# Minibinder mutations against damage-inducible protein DinB

The target is damage-inducible protein DinB from Gammaproteobacteria.

Target sequence: MLSCFEYKQWADKRTIEAIKLLALEKKDSSAFCLQQLNHMTIVEELFISRIEQRQAPHESTNTVTIPLIEELQERNNRNNLWLQEYLKNNSEVQLQTPISFVFTDGKSGRLTVQEILMHLLTHSSYHRGSIAHALDLAGTAHPVDGLAMYLHQAQPDRREPAEN

Starting binder: MKKTFRSMFIQYLYNRYGLDLSDLEDPDLDEVLSKEGKEFLLSMIEEYDEEYEDEDVTEKDFVKFMRDLLKELEEKKASPDLIEVVRDFFN

All structures and binding effects here are computed predictions that only experiments could confirm.

## F89P

The predicted effect of F89P is strongly negative, and the starting design remains the parent. Binder F89 rests against target S60 and N62 while its backbone hydrogen-bonds to T61 and N62. The mutant cannot be placed reliably on the target. Proline lacks an amide hydrogen and strains helices, so it may distort this end of helix 5 as well as removing the ring.

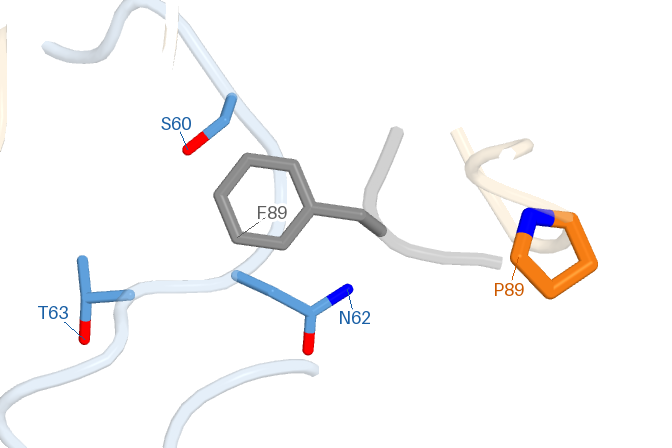
F89P overlaid on the parent's pose, with the old side chain in gray, the new one in orange, and target S60, N62 and T63 in blue. The close-ups each come from a single predicted structure, whose polar contacts are dashed; a bond that most other predictions lack is treated as absent in the text.

## Y14K

Y14K leaves predicted affinity about the same and is not kept. The tyrosine, in binder helix 1, touches target A31, whereas lysine finds no lasting partner. That contact appears dispensable.

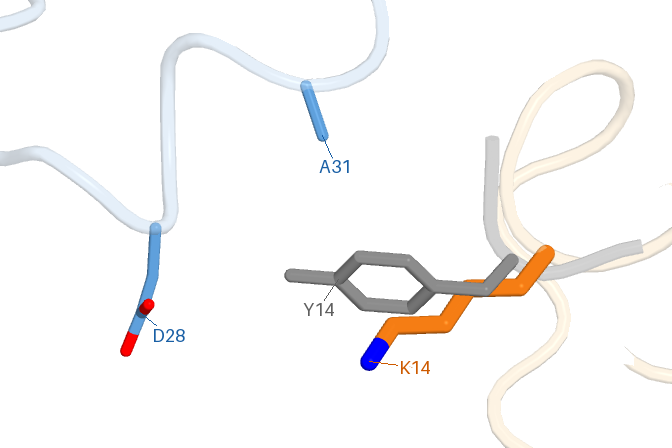
Y14K beside target D28 and A31.

## F90L

F90L is predicted to improve binding, and this mutant becomes the parent. In helix 5, binder F90 lies against target S60 and makes backbone hydrogen bonds to T61 and T104; leucine only grazes these residues. Binder F89 shifts its packing from target S60 to T63 and V64, while binder V63 and N91 lose contacts with target E59 and H39, respectively. The smaller side chain may let its neighbor settle better, since its own contacts do not explain the gain.

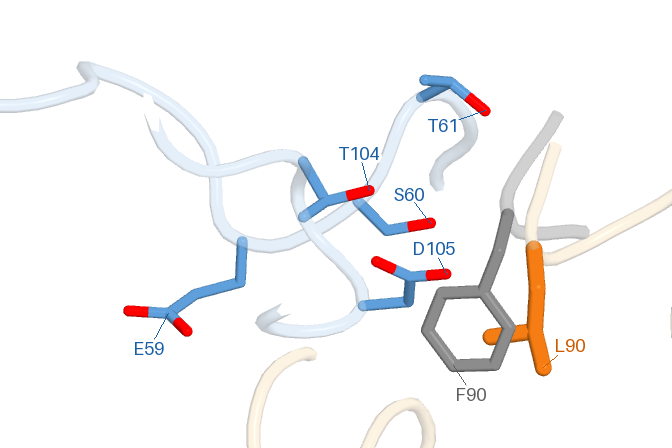
F90L with target E59, S60, T61, T104 and D105.

## N15I and N91I

With N15I and N91I together, predicted affinity increases, and both are carried forward. In helix 1, binder I15 gives up asparagine's hydrogen bond to the target V64 backbone, keeps touching Q35, and adds nonpolar contact with V64 and I66. At the binder's C terminus, I91 retains the backbone hydrogen bond to target T61 and now leans on D105. Binder Y12 and R16 also reach target N62 and Q35, respectively. This mutant alone cannot show which mutation matters.

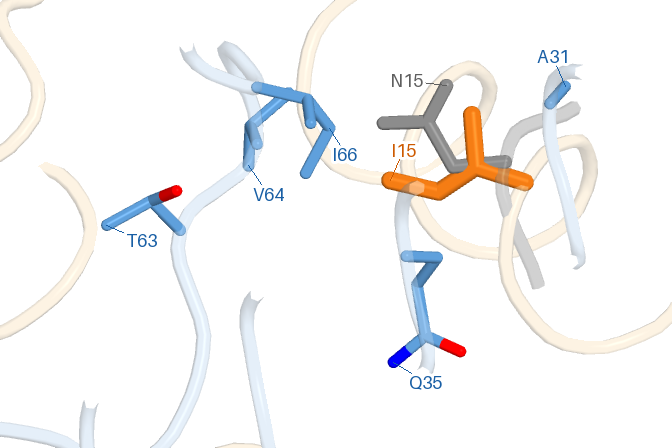
N15I among target A31, Q35, T63, V64 and I66.

## I15N

The reversion I15N has a neutral predicted effect, so the parent keeps I15. Asparagine recovers its hydrogen bond to the target V64 backbone in exchange for packing against V64 and I66. The two arrangements seem comparable, which points to N91I, still present here, as the source of the preceding gain.

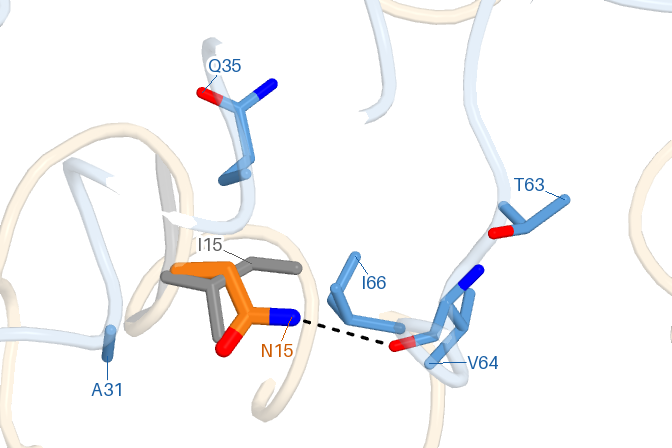
I15N near target Q35, V64 and I66.

## D56E

Predicted binding is essentially unchanged by D56E, which is dropped. Neither acid at this binder loop position holds a target contact. A hydrogen bond appears between binder K3 and target T65, without evident benefit.

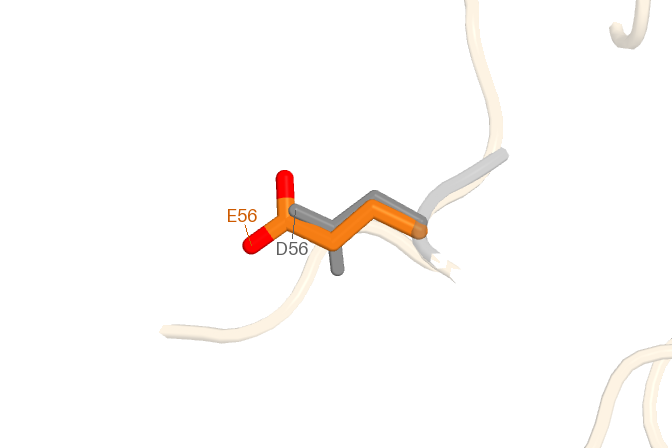
D56E, with no target residue near enough to draw.

## E59L

E59L is predicted to destabilize the complex severely and is rejected. Binder E59, in helix 4, lies against target T63 and V64 and hydrogen-bonds to the V64 and T65 backbone and the T65 side chain. With leucine, the model finds no dependable binding arrangement. Leucine offers nonpolar surface, but its side chain cannot accept hydrogen bonds, suggesting that the carboxylate anchors the binder to this target loop.

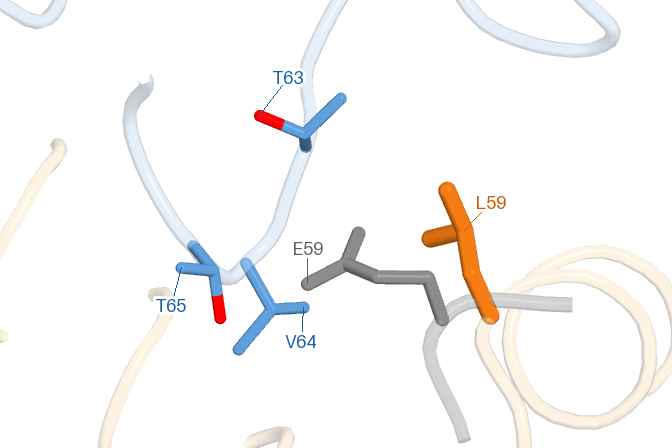
Binder E59L facing target T63, V64 and T65.

## I15A

By the model, I15A is about as likely to bind as the parent, which stays in place. Alanine still touches target Q35 but falls short of V64 and I66. Binder Q11 gains a hydrogen bond to the target V64 backbone, and binder F89 gains packing on V64, possibly compensating. Position 15 evidently tolerates quite different side chains.

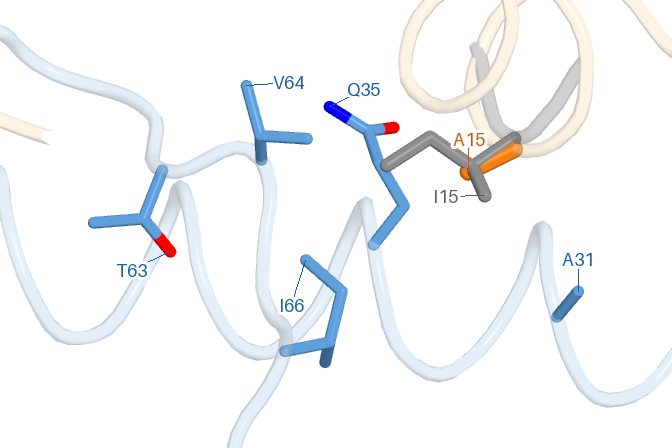
I15A alongside target Q35, V64 and I66.

## D88L

Predicted affinity decreases sharply with D88L, so aspartate stays. Both residues hydrogen-bond through their backbone in helix 5 to target N62, so the direct contact does not explain the drop. Elsewhere, binder Y12 loses target N62 and binder R16 loses target Q35. Aspartate might support the binder's local structure in a way that leucine cannot.

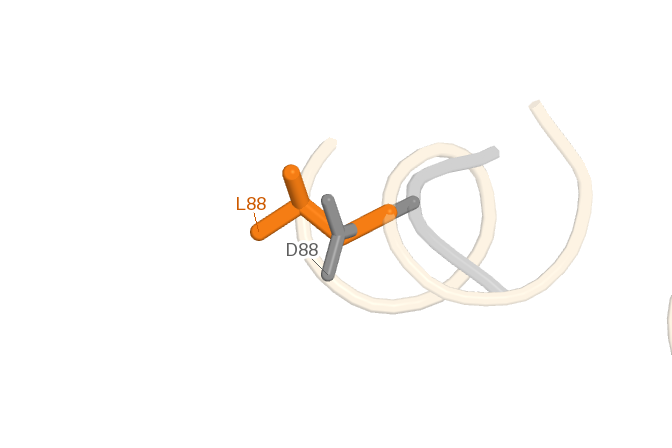
D88L, with no target residue within drawing range.

## V63N

V63N makes little difference to predicted binding and is not adopted. In helix 4, binder V63 sits against target E59 and S60. Asparagine keeps the first contact and hydrogen-bonds to S60, while binder I15 loses touch with target V64. This polar patch seems to accept either compact side chain.

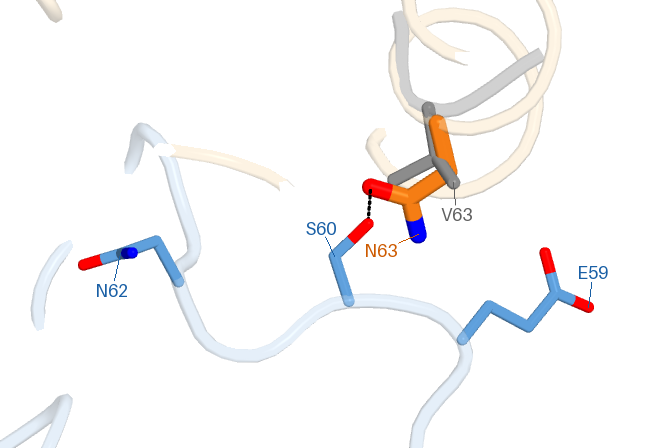
V63N next to target E59, S60 and N62.

## R67Y

R67Y is predicted to stabilize the complex and joins the parent. From helix 4, binder R67 hydrogen-bonds to the backbone of target E59 and T104. Tyrosine preserves those bonds, adds one to the T104 side chain, and rests against T104 and D105. A rigid ring with a hydroxyl probably suits this site by combining packing with polar bonding. The gain comes despite the loss of binder E59's bond to the target T65 side chain and of a salt bridge between binder E74 and target K107.

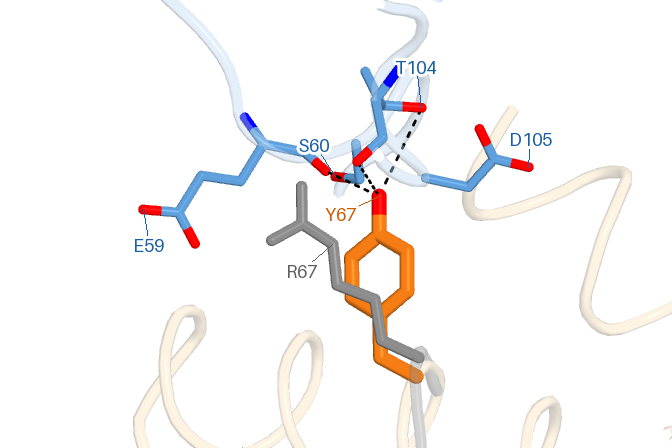
R67Y with target E59, S60, T104 and D105.

## M44Q

The predicted effect of M44Q is neutral, and methionine is retained. Neither residue engages the target steadily from binder helix 3, so the added polarity presumably matters little to the interface.

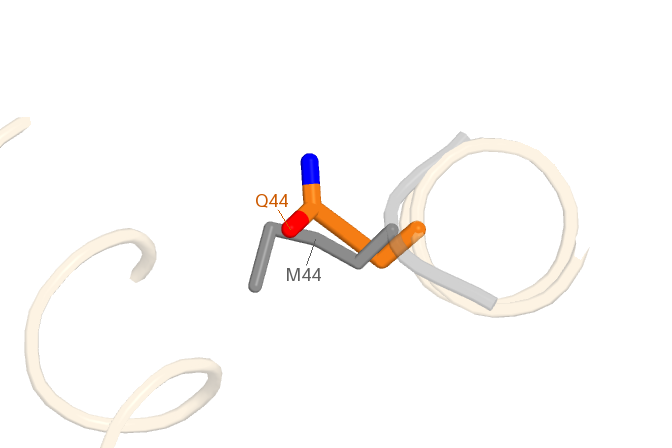
M44Q, with the target too distant to draw.

## K77N

Predicted affinity holds level with K77N, which is set aside. This binder loop position has no persistent target contact before or after, and its positive charge appears unnecessary.

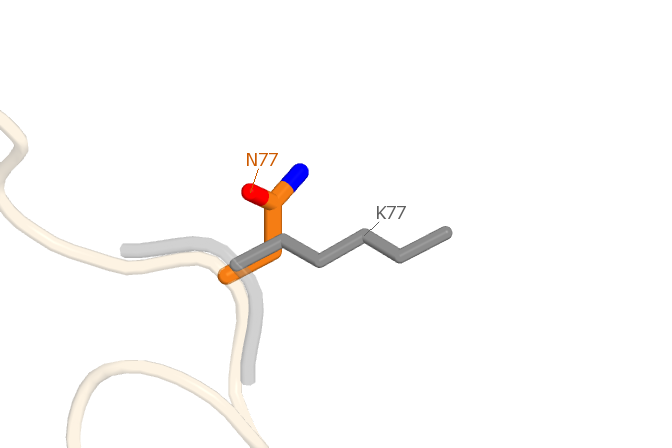
K77N, with no target residue close enough to show.

## K35E

K35E neither improves nor impairs predicted binding appreciably, and the parent is unchanged. The charge reversal falls in binder helix 3, where neither side chain has a regular partner on the target.

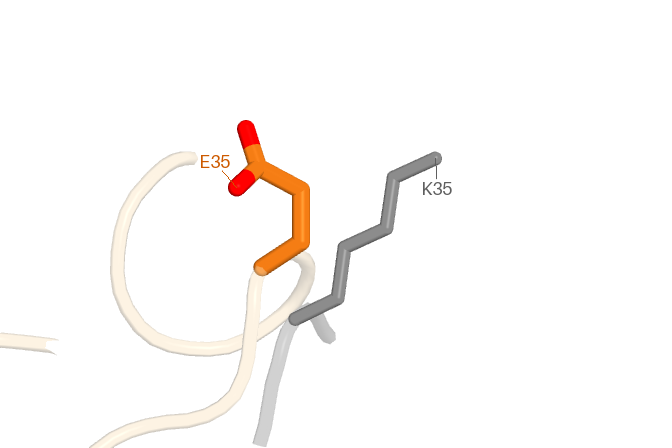
K35E, without any nearby target residue to display.

## I83L

The modelled complex is about equally stable with I83L, which is not carried forward. Although in binder helix 5, neither residue maintains contact with the target, and the swap conserves size and hydrophobicity.

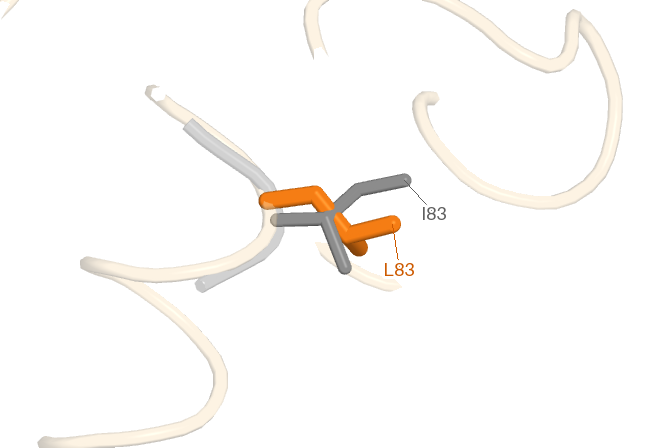
I83L, with target residues out of drawing range.

## F89E

F89E is far less likely to bind, by the model, and is discarded. In the parent, binder F89 nestles against target N62, T63 and V64 and pairs its backbone with those of T61 and N62. The mutant's placement is uncertain. Glutamate can make the same backbone bonds, so this result, alongside F89P, suggests that the large nonpolar ring itself matters.

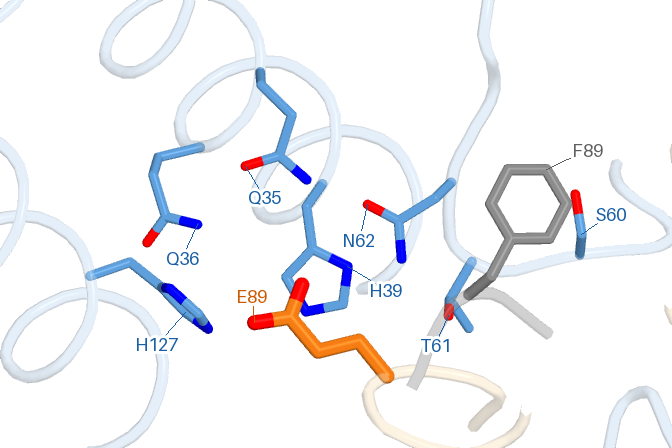
F89E superimposed on the parent's pose, with target Q35, Q36, H39, S60, T61, N62 and H127.

## L90S

L90S is predicted to impair binding greatly, so leucine remains. Serine keeps the backbone hydrogen bonds to target T61 and T104, but binder F89 loses its packing against target V64. Binder E59 regains its bond to the target T65 side chain without offsetting the drop. Since leucine outperforms both phenylalanine and serine, a medium-sized hydrophobic residue may best position the end of helix 5.

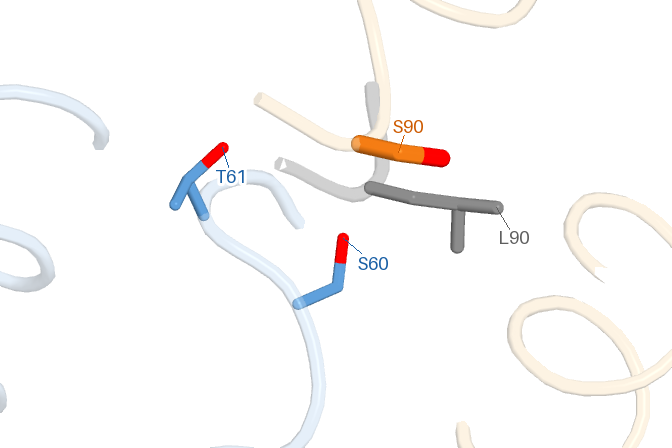
L90S beside target S60 and T61.

## The resulting design

The best design carries N15I, R67Y, F90L and N91I. It is predicted to bind far better than the start, and its interface is modelled with confidence.

Final binder: MKKTFRSMFIQYLYIRYGLDLSDLEDPDLDEVLSKEGKEFLLSMIEEYDEEYEDEDVTEKDFVKFMYDLLKELEEKKASPDLIEVVRDFLI

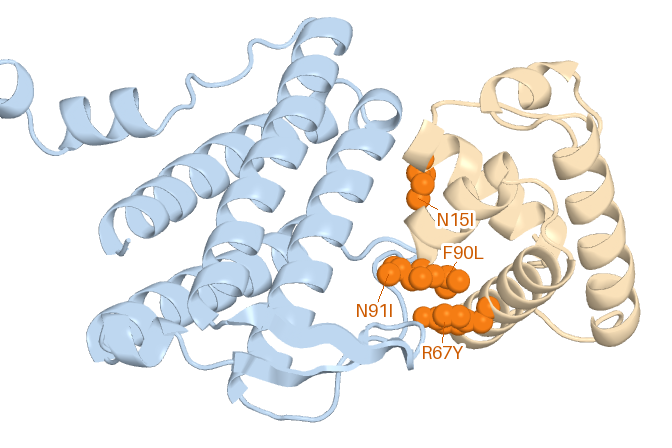
The whole final complex, with the target in pale blue, the binder in pale orange, and side chains that differ from the start as orange spheres.

## What DinB wants from a binder

The predictions favor a binder that grips the target loop from E59 to I66 and reaches target T104 and D105. Target V64 is the center of the packing, surrounded by binder M8, Q11, I15, E59, F62 and F89. Glutamate is favored at binder position 59, where it bonds to the loop's backbone, and tyrosine at 67, where it combines hydrogen bonds with ring packing.

At the binder's C terminus, the backbone of residues 88 to 90 bonds to target T61, N62 and T104, yet the side chains matter too. The model prefers aspartate at 88, phenylalanine at 89, leucine at 90 and, apparently, isoleucine at 91.

The changes to avoid in the binder are leucine at 59 or 88, proline or glutamate at 89, and serine at 90. Its positions 14, 15 and 63 tolerate the substitutions tried, as do the noncontacting positions 35, 44, 56, 77 and 83, with no clear predicted gain.